# Designing a minibinder against RecX

The target is the regulatory protein RecX from Sphingobacteriales bacterium UPWRP_1, possibly a single domain of it, and the starting design is a 92-residue minibinder. All structures and binding effects described here are computed; none comes from laboratory measurement.

Target sequence: MNFQQKRLYLKIQSYCARAERCEQEVTEKLSLWGAQPADISGFVELLYADGFIDHGRYARLFTSDKFRLQKWGKLKIAHHLKAKGIAKTHIEAALLTEIDADAYEQTVHELAQKKLAALAETMATPQKKQKLLQYLLQKGYEPAMAQKELTRLLR

Starting design: GDDDDDDLDEDELEEARERLRYIAAMAALAIEERKNAKEREPYERPNARKARESRYEFVQEEKQELLRELRASGGGSAATKKLIAEVEAIPV

Predicted starting complex, target first:
């Protein structure tokens, strides 16, 4: 690498140091900085070789953060990881390792209880069911799990 | 005898001075980062450690490259000898 390429590589390393990054994010950042496509390909190879990028690690950290902090369901997590170019095998492994099954069930139940309590008391039961279902599906919880909460909380 | 090896022109000397200033500034930052990392090492993210180490290695490499270039010019002029001494003094 020439001097200017070395400086740019140090810059992208710092970008990866500030937060976990996937290949798509690194590629987009390098393009915004004006790097040529051939140089971007070479930098990405070096970033993988040097361990700055790791899609398995990315998937695990993304999954843990989104579930624990934002209470996303598995479908929403998987959808966003797929959009970032993360391979299905990494996504499936991350969902299995980072989300405890009992914690998952407890979280969806708590979200459903809070949402239901926030709906107007005078709202008809069919409207409450529709609002609750829409909310849980938008959070990324599986339809069968969401339906279970509707049945459990609204007769 | 071979004093004609001192062939850096004024543009080449000024480019070397610019490189010296850059390397010295980067060295000061990299050295400070290493000092601070000693206190924070158990908490430093792996990518942050790798990036810090890369910056330090880059500075070391650029110092040695500039020395090789200055010494290859023969190193005979007072200006070139002064640059060599200044580059050598960078504490990386």
């Amino acid at each position: 690498m020439n001097f200017q390429q070395k400086r740019l590589y140090l810059k992208i390393q710092s970008y990866c140091a500030r937060a976990e990054r996937c290949e798509q994010e690194v590629t987009e950042k390098l393009s915004l900085w004006g790097a040529q496509p051939a140089d971007i390909s070479g930098f990405v190879e070096l970033l993988y070789a040097d361990g700055f990028i790791d899609h398995g690690r990315y998937a695990r950290l993304f999954t843990s953060d989104k579930f624990r902090l934002q209470k996303w369901g598995k479908l929403k997590i998987a959808h966003h990881l797929k959009a970032k170019g993360i391979a299905k095998t990494h996504i499936e492994a991350a969902l299995l390792t980072e989300i405890d099954a009992d914690a998952y069930e407890q979280t969806v139940h708590e979200l459903a209880q809070k949402k239901l309590a926030a709906l107007a008391e005078t709202m008809a039961t069919p409207q409450k069911k529709q609002k609750l279902l829409q909310y849980l599906l938008q959070k990324g919880y599986e339809p069968a799990m969401a339906q279970k909460e509707l049945t459990r909380l609204l007769r | 005898g071979d004093d004609d090896d001192d062939d850096l022109d004024e543009d080449e000397l000024e480019e070397a001075r610019e490189r010296l200033r850059y390397i010295a500034a980067m060295a000061a930052l990299a050295i400070e980062e290493r000092k601070n990392a000693k206190e924070r090492e158990p908490y430093e993210r792996p990518n942050a450690r790798k990036a810090r180490e890369s910056r330090y290695e880059f500075v070391q490499e650029e110092k040695q490259e500039l020395l090789r270039e200055l010494r290859a010019s023969g190193g005979g002029s007072a200006a070139t000898k002064k640059l060599i001494a200044e580059v050598e003094a960078i504490p990386v």

The binder rests mainly on its second helix. At one end, its Asn47, Lys50 and Ala51 gather around Phe52 in a target loop. Asn47 hydrogen-bonds to that residue's backbone, and Lys50 to the backbone of target Asp50 and Gly51. Midway along, binder Ser54 and Arg55 hydrogen-bond to target Gln13 and Ser14, respectively. Farther on, binder Phe58 lies against target Phe3, Lys6 and Leu10, while binder Glu62 touches Phe3 and forms a salt bridge with Lys6.

From the binder's first helix, Tyr22 meets target Phe3 and Arg7. Binder Arg45, in the connecting loop, reaches the backbone of target Ala17. Each mutant is made from and compared with the running best, initially this design.

## 1. Ala51 to Trp

Within the binder, changing Ala51 to Trp greatly decreases predicted affinity for the target. The alanine's methyl group fits against target Gln13 and Phe52, whereas the mutant cannot be placed reliably on the target. A bulky indole probably has no room where the second helix approaches so closely. The starting design is kept.

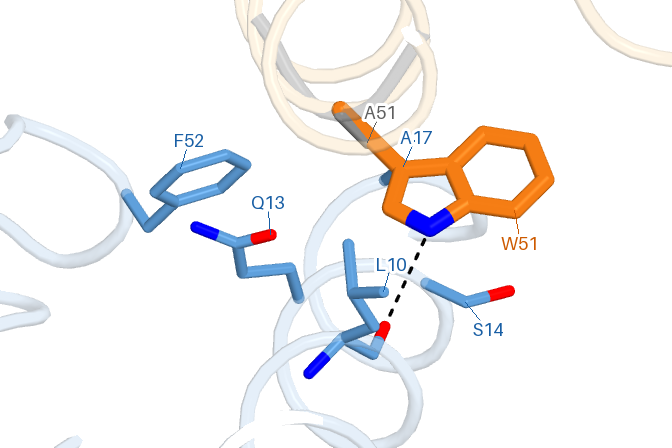
Ala51 to Trp, with the old side chain gray, the new one orange, and target residues including Gln13 and Phe52 blue. Only one of the repeated predictions is pictured each time, with dashes for its possible hydrogen bonds; some don't hold up in repeat predictions, and the text doesn't count them.

## 2. Asn47 to Trp and Phe58 to Gln

Changing Asn47 to Trp and Phe58 to Gln appears highly detrimental to predicted binding. Binder Asn47 holds the backbone and side chain of target Phe52, while binder Phe58 covers the patch around target Phe3 and Leu10. No dependable binding arrangement emerges for the mutant. Crowding at the loop or loss of hydrophobic packing could each be responsible, and neither substitution is retained.

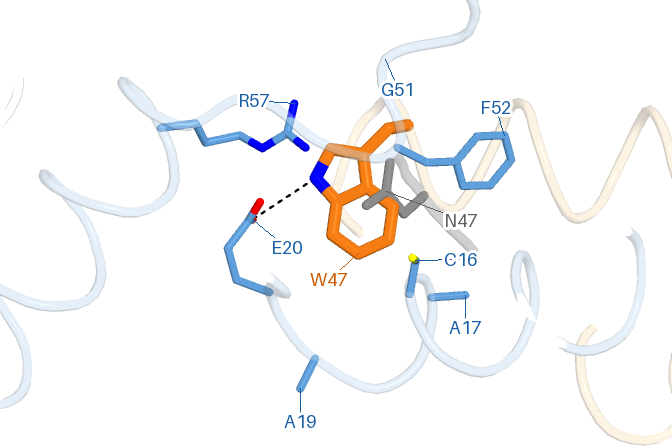
Asn47 to Trp, with target residues including Ala17, Gly51 and Phe52.

## 3. Lys50 to Pro

For the binder carrying Lys50 to Pro, modelled association with the target is strongly disfavored relative to the running best. The lysine bonds to the target backbone at Asp50 and Gly51 and leans on Phe52, although it also sits near the like charge of target Arg57. With proline, the binder's placement becomes uncertain. Proline cannot donate hydrogen bonds and may distort the second helix, which plausibly outweighs any relief of repulsion. Lys50 stays.

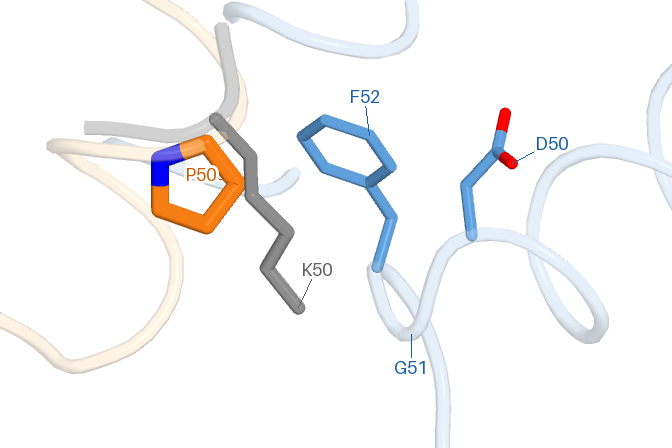
Lys50 to Pro beside target Asp50, Gly51 and Phe52.

## 4. Glu14 to Ala and Tyr22 to Val

Within the binder, changing Glu14 to Ala and Tyr22 to Val increases predicted affinity. Both lie in the first helix, where position 14 has no lasting target contact in either form. Tyr22 lies against target Phe3 and Arg7 and hydrogen-bonds to the latter; valine only grazes Phe3, but binder Phe58 now reaches Arg7.

The smaller side chain may let Arg7 settle against that ring, and alanine may stabilize the helix, though their contributions cannot be separated. This mutant becomes the running best.

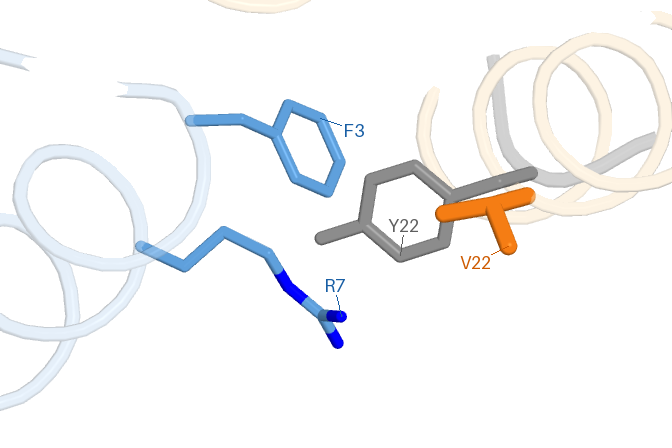
Tyr22 to Val beside target Phe3 and Arg7.

## 5. Pro42 to Glu and Arg45 to Thr

Changing Pro42 to Glu and Arg45 to Thr appears beneficial to predicted binding. In the binder's loop, position 42 makes no persistent target contact before or after. Thr45 gives up the arginine's hydrogen bond to the backbone of target Ala17 and merely brushes that residue. Elsewhere, binder Val22 now sits properly against target Phe3.

The altered loop perhaps lets the helices seat better, but neither substitution can be credited alone. Both are carried forward.

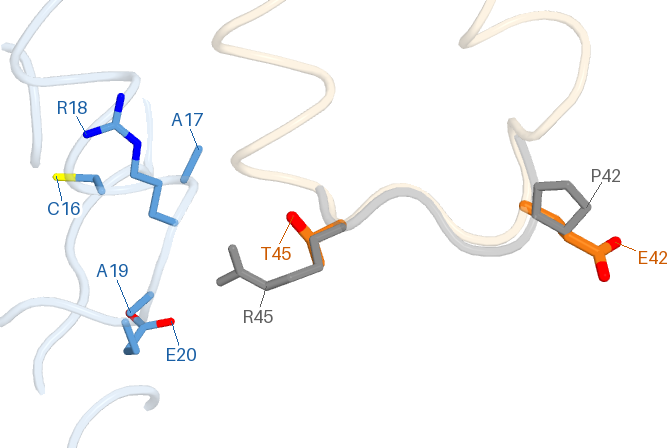
Arg45 to Thr and Pro42 to Glu, with the target stretch from Cys16 to Glu20.

## 6. Asn47 to Gln and Glu62 to Asp

For the binder carrying Asn47 to Gln and Glu62 to Asp, computed association is heavily disfavored relative to the running best. Asn47 by now nestles against target Ala17 as well as Phe52, keeping its backbone hydrogen bond, and Glu62 pairs with target Lys6. The mutant has no well-defined position on the target.

Each substitution preserves a functional group while changing its reach by one methylene, which suggests that geometry matters at one or both sites. The pair is discarded.

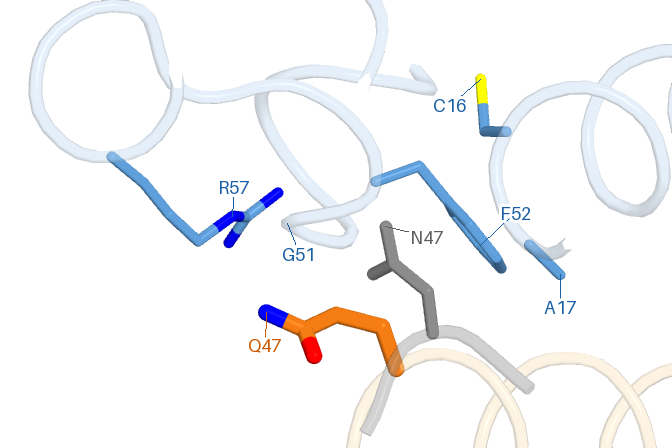
Asn47 to Gln, overlaid on the earlier design's pose, with target residues including Ala17 and Phe52.

## 7. Arg19 to Lys

Within the binder, the Arg19 to Lys substitution increases computed affinity. Arginine at this first-helix position has no settled contact with the target, whereas lysine lies against target Phe3. The charge is unchanged, so the gain probably reflects shape: lysine's flexible hydrocarbon chain may approach the ring more easily without a broad guanidinium group at its tip. Lys19 joins the running best.

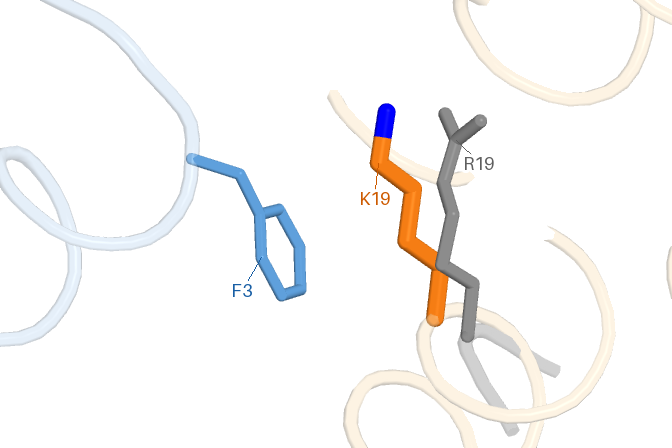
Arg19 to Lys beside target Phe3.

## 8. Glu32 to Lys

Glu32 to Lys appears inconsequential for predicted binding. Neither side chain engages the target from this part of the first helix, which probably explains why even a charge reversal has little effect. The running best keeps Glu32.

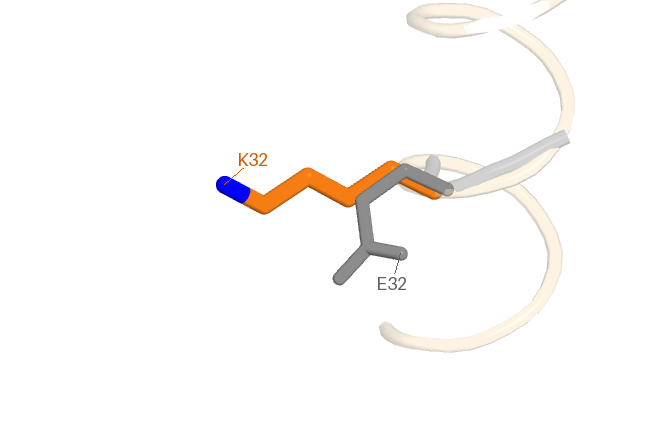
Glu32 to Lys, with no target residue near enough to be drawn.

## 9. Glu62 to Tyr

For the binder carrying Glu62 to Tyr, predicted association is disfavored relative to the running best. Tyrosine still touches target Phe3 but cannot form the salt bridge with Lys6. Binder Phe58 also loses contact with target Arg7, which now pairs with binder Glu18. That new salt bridge apparently fails to compensate for the losses, and Glu62 is retained.

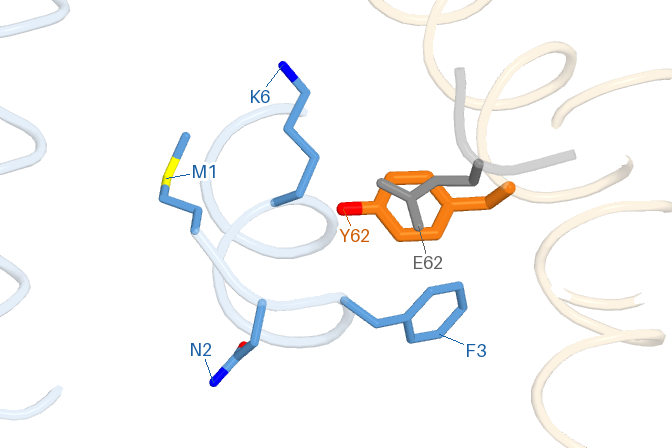
Glu62 to Tyr, with target Met1, Asn2, Phe3 and Lys6.

## 10. Leu8 to Pro and Ala37 to Val

Within the binder, changing Leu8 to Pro and Ala37 to Val leaves predicted affinity essentially unaltered. Position 8 lies in the loop preceding the first helix, and position 37 within that helix. Neither makes sustained target contact before or after, consistent with the neutral result. The substitutions are not adopted.

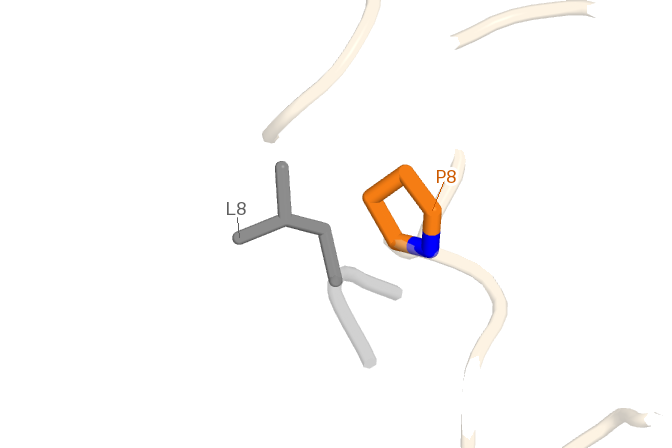
Leu8 to Pro, with no target residue within drawing range.

## 11. Val22 to Trp and Ser54 to Leu

Changing Val22 to Trp and Ser54 to Leu appears severely detrimental to modelled binding. In the running best, Val22 rests against target Phe3 and Arg7, and Ser54 hydrogen-bonds to target Gln13. The mutant yields no trustworthy complex. Both replacements add bulk, and leucine also removes a hydroxyl, so crowding or a lost hydrogen bond could explain the result. Neither is kept.

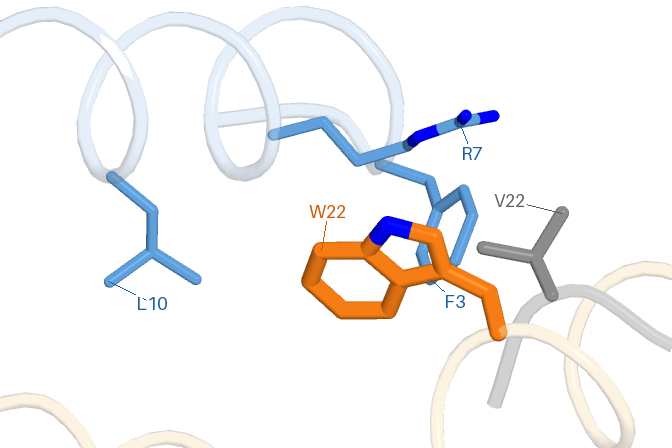
Val22 to Trp, with target Phe3, Arg7 and Leu10.

## 12. Ser54 to Thr and Phe58 to Asn

For the binder carrying Ser54 to Thr and Phe58 to Asn, predicted association is far less favorable than for the running best. Phe58 spans target Phe3, Lys6, Arg7 and Leu10, a surface that a short, polar asparagine is unlikely to cover. Threonine retains a hydroxyl for target Gln13 but adds a branch near the backbone. The mutant's docking is too uncertain to show which contacts survive, and both substitutions are dropped.

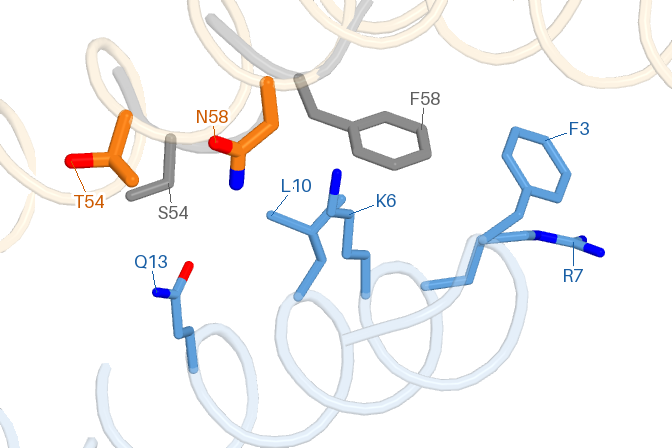
Phe58 to Asn and Ser54 to Thr, overlaid on the earlier design's pose, with target Phe3, Lys6, Arg7, Leu10 and Gln13.

## 13. Lys19 to Met and Asn47 to Glu

Within the binder, changing Lys19 to Met and Asn47 to Glu sharply decreases expected affinity. No reliable orientation is found. Methionine could in principle lie against target Phe3 as lysine does, while glutamate is longer than asparagine and has no side-chain donor to offer the backbone of target Phe52. Suspicion therefore falls on position 47, although no mutant changes it alone. The running best stands.

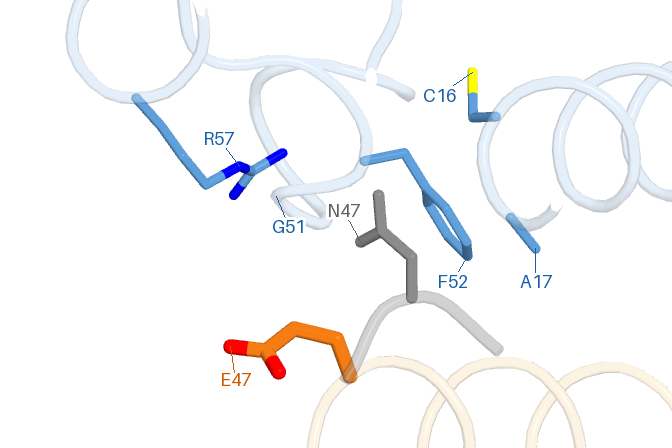
Asn47 to Glu, overlaid on the earlier design's pose, with target residues including Ala17, Phe52 and Arg57.

## 14. Phe58 to Leu

Phe58 to Leu appears highly detrimental to computed binding. Without the ring that lies across target Phe3, Lys6, Arg7 and Leu10, the binder has no convincing placement. This substitution isolates position 58, and because leucine is also nonpolar, it suggests that hydrophobicity alone is insufficient. The site seems to need the ring's breadth and flatness, and Phe58 stays.

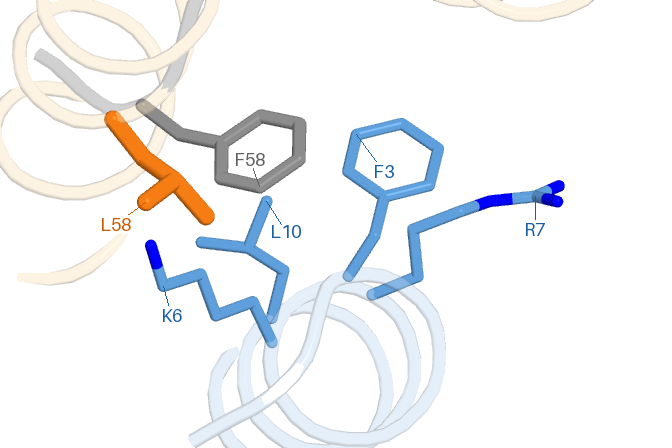
Phe58 to Leu among target Phe3, Lys6, Arg7 and Leu10.

## 15. Lys19 to Arg and Ala51 to Ser

For the binder carrying Lys19 to Arg and Ala51 to Ser, modelled association is disfavored relative to the running best. Ser51 keeps the contacts with target Gln13 and Phe52 and adds a hydrogen bond to Ser14. However, binder positions 19 and 23 lose contact with target Phe3, binder Val22 leaves target Arg7, and binder Glu62 loses its salt bridge to target Lys6.

Reversing the gain of mutant 7 probably contributes, while serine's own effect is unresolved. Neither substitution is carried forward.

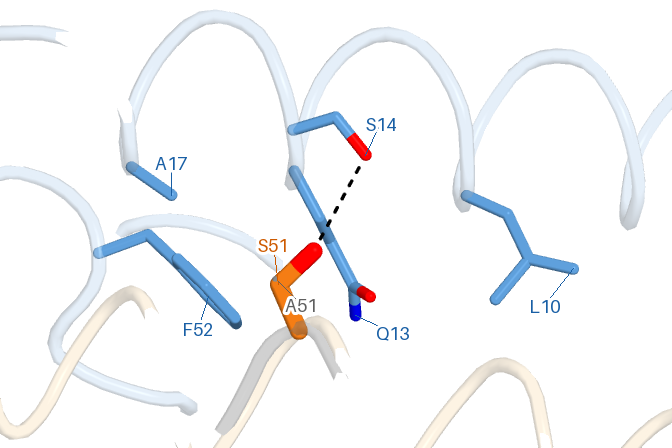
Ala51 to Ser, with target residues including Gln13, Ser14 and Phe52.

## What the predictions favor

The overall best is mutant 7, which is predicted to bind far better than the starting design. It carries Glu14 to Ala, Arg19 to Lys, Tyr22 to Val, Pro42 to Glu and Arg45 to Thr, and its interface is modelled with confidence.

Final design: GDDDDDDLDEDELAEAREKLRVIAAMAALAIEERKNAKEREEYETPNARKARESRYEFVQEEKQELLRELRASGGGSAATKKLIAEVEAIPV

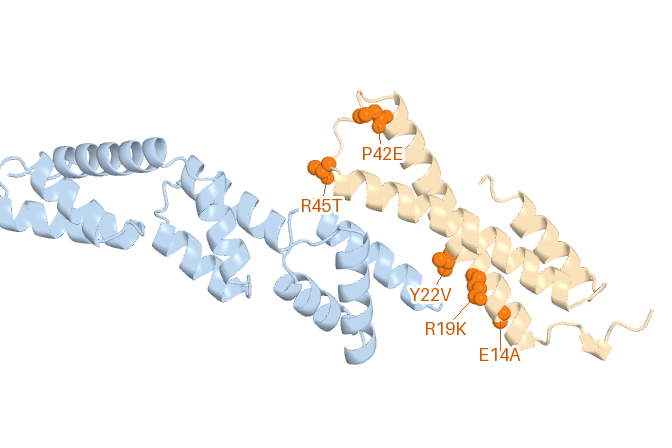
The final complex, with the target pale blue, the binder pale orange, and side chains that differ from the start as orange spheres.

The predictions favor a binder that surrounds target Phe3 with nonpolar surface. The binder's aromatic Phe58 is central, supported from the first helix by a compact Val22, Ile23 and the chain of Lys19. Beside them, position 62 is best served by a glutamate that reaches target Lys6.

Along the rest of the second helix, the favored binder keeps a small Ala51, polar Ser54 and Arg55 facing target Gln13 and Ser14, and Asn47 and Lys50 bonded to the target's loop backbone.

The clearest things to avoid are bulk at binder position 51, proline at 50, loss of the ring at 58 and loss of the salt bridge at 62. Replacing Asn47 or Ser54 also looks risky, though that evidence comes only from paired substitutions.